The target was citrate lyase subunit gamma: MIEAGTHEKGDVFVSIEEGKREVIVKSKLERLYGDAIRETVEEVTRGIEAKIVVEDLGALDWVLRARLEAAIRKYGGEKI

The starting nanobody, numbered sequentially along the chain, was: EVQLVESGGGLVQAGGSLRLSCVASGIGASLDYMAWYRQPPGNERDWVATILGRKTFYADSVKGRFTVSRDNAKNTLYLQMNSLEPEDTATYYCWDGFKRIWGQGTLVTVSS

The two are predicted to dock like this:
């Protein structure tokens, strides 16, 4: 399992593990921005056949994209 | 700042092979997270294959027939397509996953 981000306010926690593609989005702002957050996650992770879990605690879009990118790079074999 | 240009499309008979190329140009171009998509005539754009670091992923419909690869020295992504079928007819696009940009596409037509 590959992880990026934190469970802190204004951040997002991202995990990626091997398996059939499954995208799970849990957002503090589900009512207002859940569809937009899910759309961003689907766009950024498009074509990755893995289980991807995103837990958003109020992150701005650029934070979400940065954490997704960090998790994707780790999953591709980049070492921290 | 990064641009993607596909080439190598054309007309080929069923059972044949083609290799598509996607040249990435511009400052900051990298091929760490790249994919091929295709859009059959009158249909939505479908995912074909992804290369992510040392990992590759393929749609079930192309596994065993298509191979994605890259040459970092040439900033070029490849799609080797073997055992082509008429159902593979589509415009093929490359996609940069980190920059979220698309190429212009190259048409592949597979005839019976």
């Amino acid at each position: 399992m590959i992880e990026a981000g934190t469970h802190e306010k204004g951040d997002v926690f991202v995990s990626i593990e091997e398996g059939k593609r499954e995208v799970i989005v849990k957002s503090k702002l589900e009512r207002l921005y859940g569809d937009a957050i899910r759309e961003t996650v689907e766009e950024v992770t498009r074509g990755i056949e893995a289980k991807i879990v995103v837990e958003d605690l109020g992150a701005l879009d650029w934070v979400l994209r940065a954490r997704l990118e960090a998790a994707i790079r780790k999953y591709g074999g980049e070492k921290i | 700042e990064v641009q993607l240009v596909e080439s190598g499309g054309g007309l080929v008979q069923a059972g044949g092979s083609l290799r598509l190329s996607c040249v990435a140009s511009g400052i900051g171009a990298s091929l760490d997270y790249m994919a091929w998509y295709r859009q059959p005539p009158g249909n939505e754009r479908d995912w074909v294959a992804t290369i992510l670091g040392r990992k590759t992923f393929y749609a079930d419909s192309v596994k065993g027939r298509f191979t994605v690869s890259r040459d970092n020295a040439k900033n070029t992504l490849y799609l080797q397509m073997n055992s082509l079928e008429p159902e593979d007819t589509a415009t093929y696009y490359c996609w940069d996953g980190f920059k979220r940009i698309w190429g212009q596409g190259t048409l592949v037509t597979v005839s019976s």

None of these binders was made or tested, so structures and binding effects alike are predictions.

The first candidate changed binder Leu52 to Glu and Phe57 to Tyr, and the predicted outcome was a large loss of affinity. In CDR2, Leu52 had rested against target Ile48, Ile72 and Gly76, and Phe57 against target Ile48, Glu49 and Tyr75. The variant could not be placed reliably. Burying a carboxylate between isoleucines was probably costly, though the added hydroxyl may also have mattered.

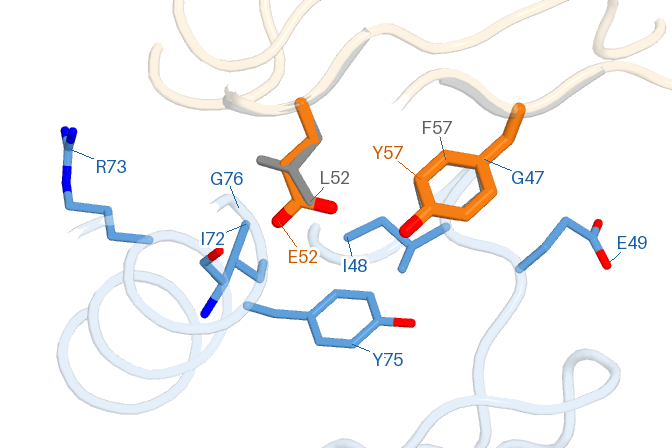
Leu52 to Glu and Phe57 to Tyr are overlaid on the earlier pose, with old side chains gray, new ones orange, and target residues including Ile48, Ile72 and Tyr75 blue. Only one of the repeated predictions is pictured each time, with dashes for its possible hydrogen bonds; the text follows the consensus of the predictions, so the two can differ.

With Arg54 to Lys, Thr56 to Ile, Phe57 to Ile and Phe98 to Asp, predicted binding was severely impaired. No dependable complex emerged. Binder Phe98, in CDR3, had covered target Glu69, Ile72 and Arg73, so losing it together with Phe57 plausibly removed too much aromatic packing.

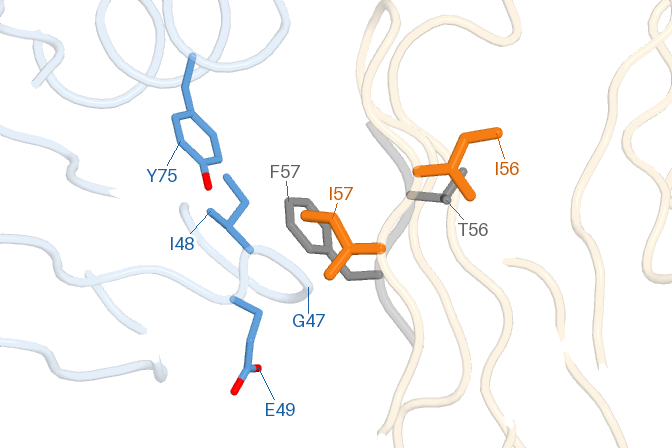
Phe57 to Ile and Thr56 to Ile are shown with target Ile48, Glu49 and Tyr75.

Given Tyr33 to His and Arg100 to Glu, the next candidate was expected to bind less well than the working design, still the starting nanobody. Binder Tyr33 had hydrogen-bonded to the backbone of target Val44 and Arg46 and leaned on Ile48 and Ile72; histidine only grazed them. Binder Glu100 paired with target Arg65 but faced Glu43, the arginine's former salt-bridge partner, which probably repelled it.

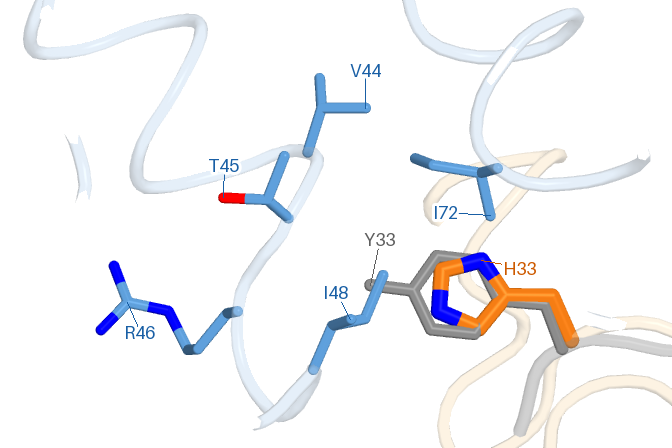
Tyr33 to His is shown with target Val44, Arg46, Ile48 and Ile72.

For Tyr33 to Ile, Arg54 to His, Phe57 to Arg and Phe98 to Ile, the prediction was a steep drop in affinity. There was no trustworthy pose to inspect. Each binding loop had given up an aromatic ring that touched the target, but no single substitution could be blamed.

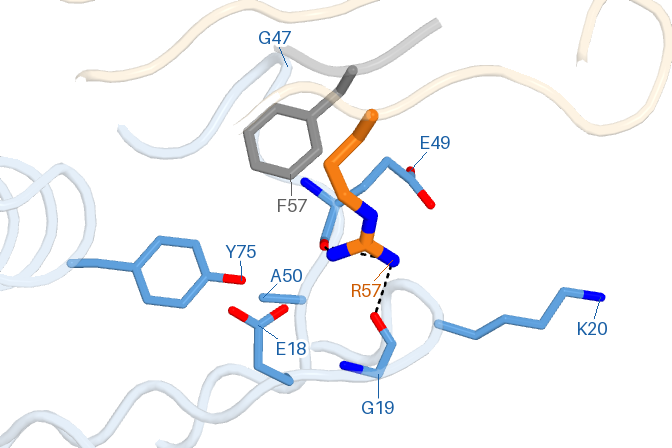
Phe57 to Arg is shown with target Glu18, Glu49 and Tyr75.

The candidate carrying Leu52 to Phe, Lys55 to Ile and Arg100 to Gln was modelled as a weaker binder. Phe52 kept the leucine's contacts and reached target Tyr75. However, binder Ile55 lost the salt bridge to target Glu18, and Gln100 exchanged the one to target Glu43 for a backbone hydrogen bond. Extra packing apparently did not compensate for the missing charge pairs.

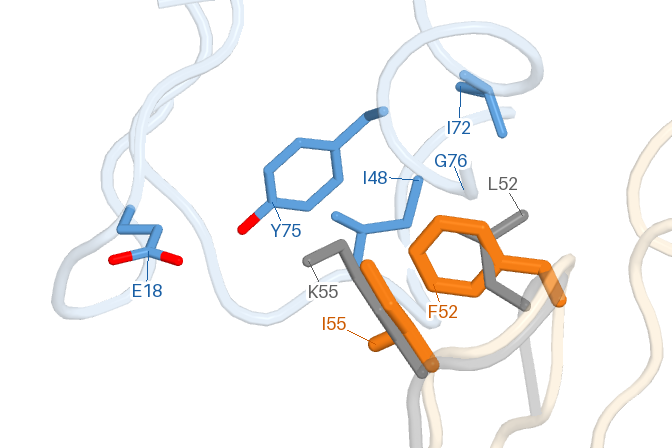
Leu52 to Phe and Lys55 to Ile are shown with target Glu18, Ile72 and Tyr75.

With Tyr33 to Asn and Gly53 to Leu, the nanobody was expected to surpass the working design in binding, and it took over that role. Asn33 surrendered the tyrosine's hydrogen bonds and merely brushed target Ile72. Leu53, though, lay across target Arg73, Gly76 and Glu78, where glycine had offered almost nothing, and binder Lys55 also reached Gly76. The new packing seemed to outweigh whatever the tyrosine had supplied.

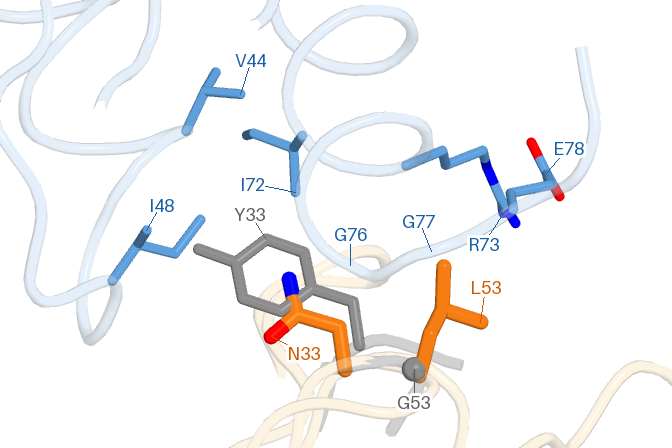
Tyr33 to Asn and Gly53 to Leu are shown with target Ile72, Arg73, Gly76 and Glu78.

Gly28 to Ser, Thr50 to Leu, Arg54 to Ala and Lys99 to Asn brought a predicted gain of affinity, and all were carried forward. Binder positions 28 and 99 had no lasting target contact before or after. Leu50 stayed against target Gly47 without threonine's hydrogen bond. Ala54 let go of target Gly77 but kept the main-chain hydrogen bond to Gly76, which needs no long side chain. The contacts did not readily explain the gain.

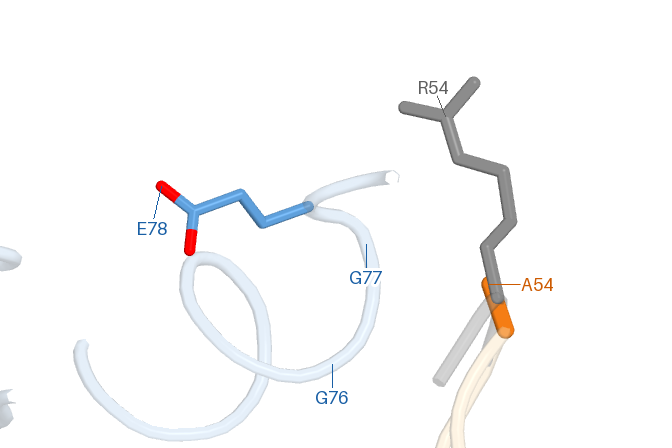
Arg54 to Ala is shown with target Gly76, Gly77 and Glu78.

After Leu50 to Thr, Leu53 to Gly, Thr56 to Arg and Phe98 to Gly, computed binding was badly impaired. Thr50 recovered its hydrogen bond and Arg56 found no steady partner, while the pose shifted and binder Asp32 lost its salt bridge to target Arg73. The glycines removed side chains that had both pressed on that arginine, probably leaving the loops poorly supported.

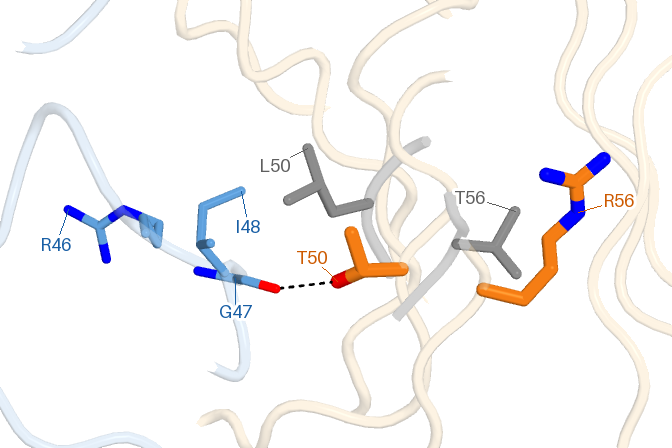
Leu50 to Thr and Thr56 to Arg are shown with target Arg46, Gly47 and Ile48.

Given Phe57 to Ala and Arg100 to Lys, affinity was expected to fall far short of the working design's. The binding mode became uncertain. A methyl group could hardly replace the ring spanning target Gly47, Ile48 and Glu49, and lysine may not have reproduced arginine's pairing with target Glu43.

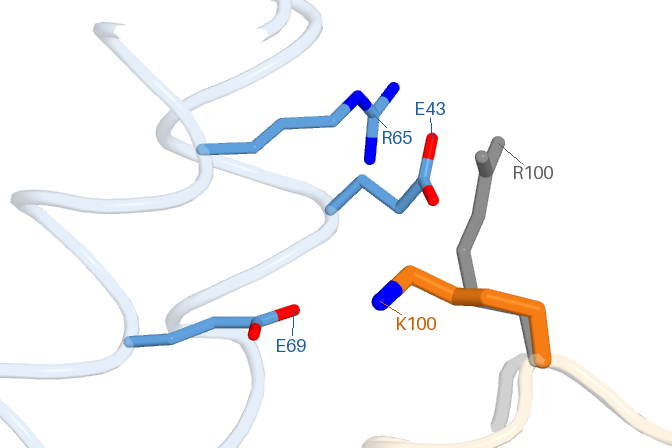
Arg100 to Lys is overlaid on the earlier pose beside target Glu43, Arg65 and Glu69.

For Phe57 to Trp and Gly97 to Phe, the predicted outcome was a large loss of affinity, again without a convincing pose. Binder Gly97 had only skimmed target Glu69, while Phe57 already sat against the target loop around Ile48. Either larger side chain might have been a poor fit.

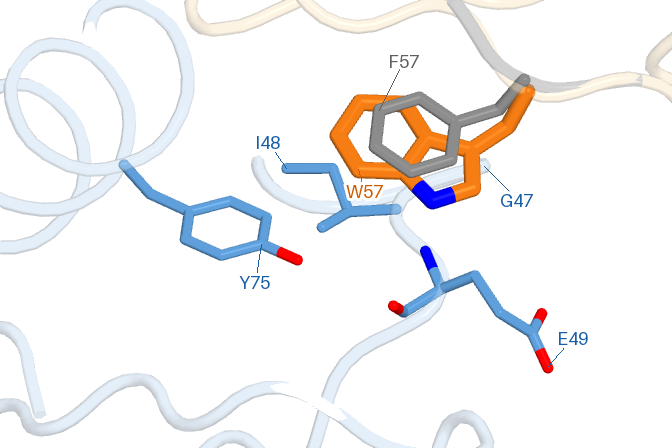
Phe57 to Trp is overlaid on the earlier pose beside target Gly47, Ile48, Glu49 and Tyr75.

With Leu31 to Ile, Asp32 to Lys and Gly97 to Gln, modelled binding improved, and this became the working design. Gln97 hydrogen-bonded to the backbone of target Val44, which binder Phe98 now also touched. Ile31 made no steady contact, and Lys32 gave up the salt bridge to target Arg73 while scarcely reaching Glu78. That glutamate gained a hydrogen bond from binder Asn33 and packing from Leu53, so the benefit could have come from either region.

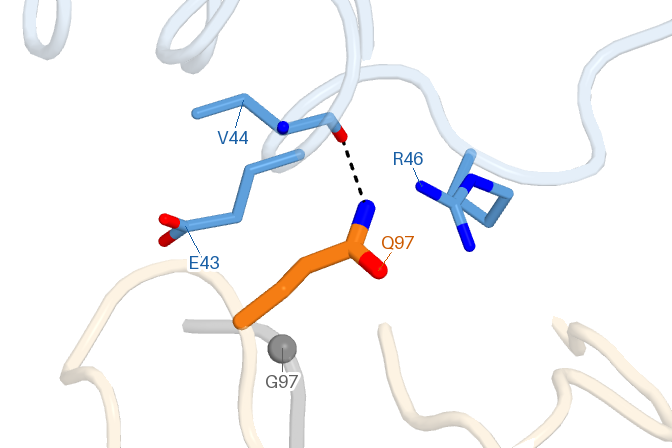
Gly97 to Gln is shown with target Glu43, Val44 and Arg46.

Given Leu53 to Ser and Lys55 to Asn, the candidate was expected to bind far more weakly than the working design. It found no well-defined position on the target. The short polar side chains presumably replaced neither leucine's packing against target Glu78 nor lysine's reach past target Tyr75 to Glu18.

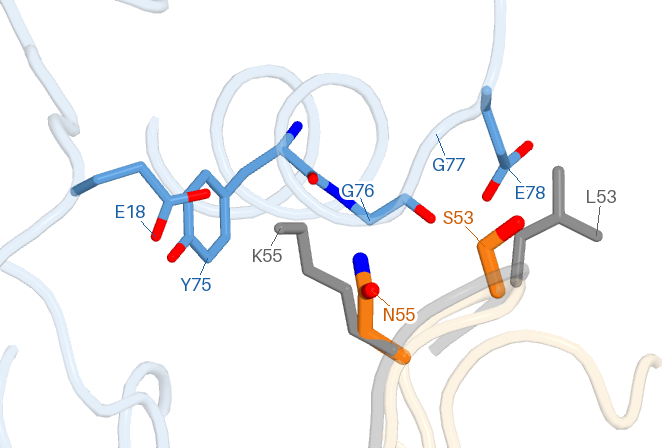
Leu53 to Ser and Lys55 to Asn are overlaid on the earlier pose beside target Glu18, Tyr75 and Glu78.

Returning Ile31 to Leu, Asn33 to Tyr, Leu53 to Gly and Ala54 to Arg gave a sharp predicted loss of affinity. Tyr33 met target Arg73 and Glu78 rather than its original partners, and Arg54 kept the backbone bond to target Gly76. Gly53 made little contact, and binder Phe98 came away from target Val44. The lost packing was a likely contributor.

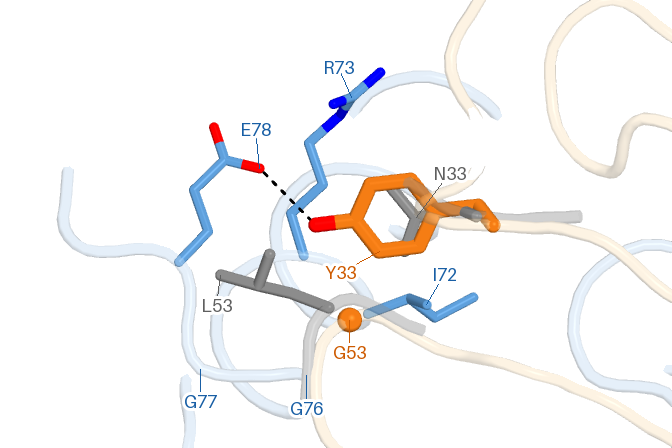
Asn33 to Tyr and Leu53 to Gly are shown with target Arg73, Gly76 and Glu78.

In the candidate with Leu53 to Met and Arg100 to Lys, predicted binding was greatly weakened. Met53 spread over target Gly76, Gly77 and Glu78, although binder Leu50, Leu52 and Phe98 each lost some contacts. Lys100 no longer paired with target Glu43 yet remained near target Arg65, suggesting that it kept the repulsion without the compensating attraction.

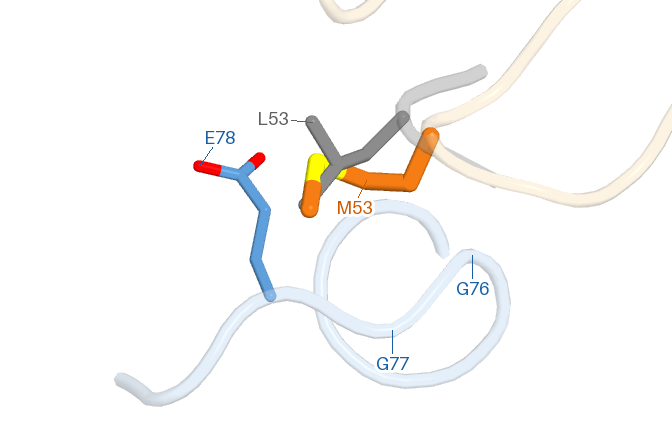
Leu53 to Met is shown with target Gly76, Gly77 and Glu78.

With Leu53 to Phe, Ala54 to Ser and Arg100 to Ser, binding was expected to fall short of the working design's. Phe53 covered target Gly76 through Glu78, and Ser54 added a hydrogen bond to the Gly76 backbone. Binder Ser100, however, hardly reached target Glu43, and the missing salt bridge may have outweighed those additions.

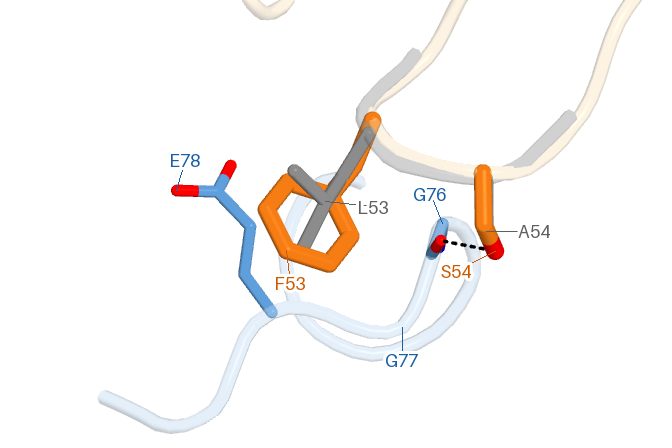
Leu53 to Phe and Ala54 to Ser are shown with target Gly76, Gly77 and Glu78.

Reverting Ser28 to Gly, Lys32 to Asp, Leu50 to Thr and Leu53 to Gly produced a large computed loss of affinity. Thr50 regained its bond to the backbone of target Gly47, but Asp32 did not recover its salt bridge. Leucine packing against target Ile48 and Glu78 disappeared, as did binder Asn33's hydrogen bond to Glu78, which together probably cost more than the threonine restored.

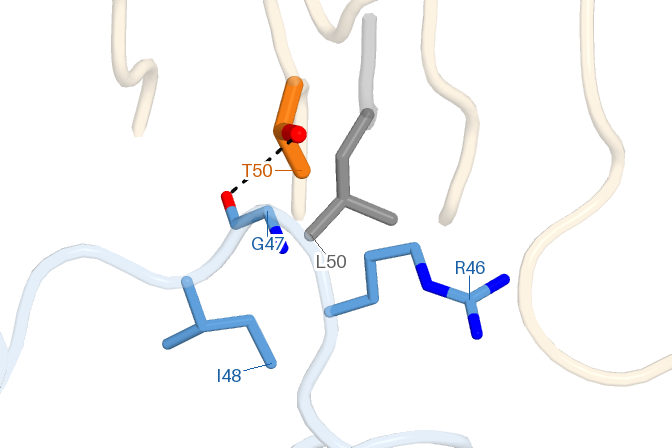
Leu50 to Thr is shown with target Arg46, Gly47 and Ile48.

The best design overall, predicted to bind far better than the start, combined Gly28 to Ser, Leu31 to Ile, Asp32 to Lys, Tyr33 to Asn, Thr50 to Leu, Gly53 to Leu, Arg54 to Ala, Gly97 to Gln and Lys99 to Asn: EVQLVESGGGLVQAGGSLRLSCVASGISASIKNMAWYRQPPGNERDWVALILLAKTFYADSVKGRFTVSRDNAKNTLYLQMNSLEPEDTATYYCWDQFNRIWGQGTLVTVSS

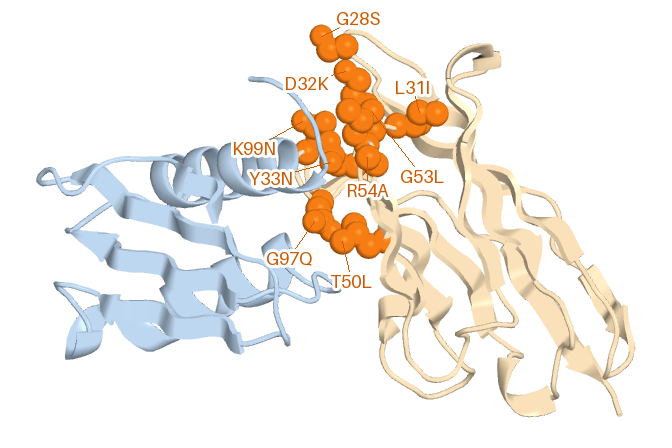
The final complex shows the target in pale blue, the binder in pale orange and the substituted side chains as orange spheres.

Because no substitution was tried alone, the preferences at individual positions remained inferences. The predictions favored a largely hydrophobic CDR2, with Leu50 and Phe57 on the target loop around Ile48, Leu52 on target Ile72 and Gly76, and Leu53 against target Glu78. In CDR3, they favored the ring of Phe98 across target Val44, Glu69, Ile72 and Arg73. Around this packing they preferred long basic side chains, Lys55 for target Glu18 and Arg100 for target Glu43, and hydrogen-bonding amides, Asn33 for target Glu78 and Gln97 for the target backbone at Val44. Binder position 54 bonded through its main chain, so alanine sufficed.

The changes to avoid were replacing Phe57 or Phe98, putting a negative charge at binder position 52, shrinking Leu53 and breaking either salt bridge. Even conservative exchanges, such as Phe57 to Tyr or Arg100 to Lys, appeared only in candidates predicted to bind much more weakly.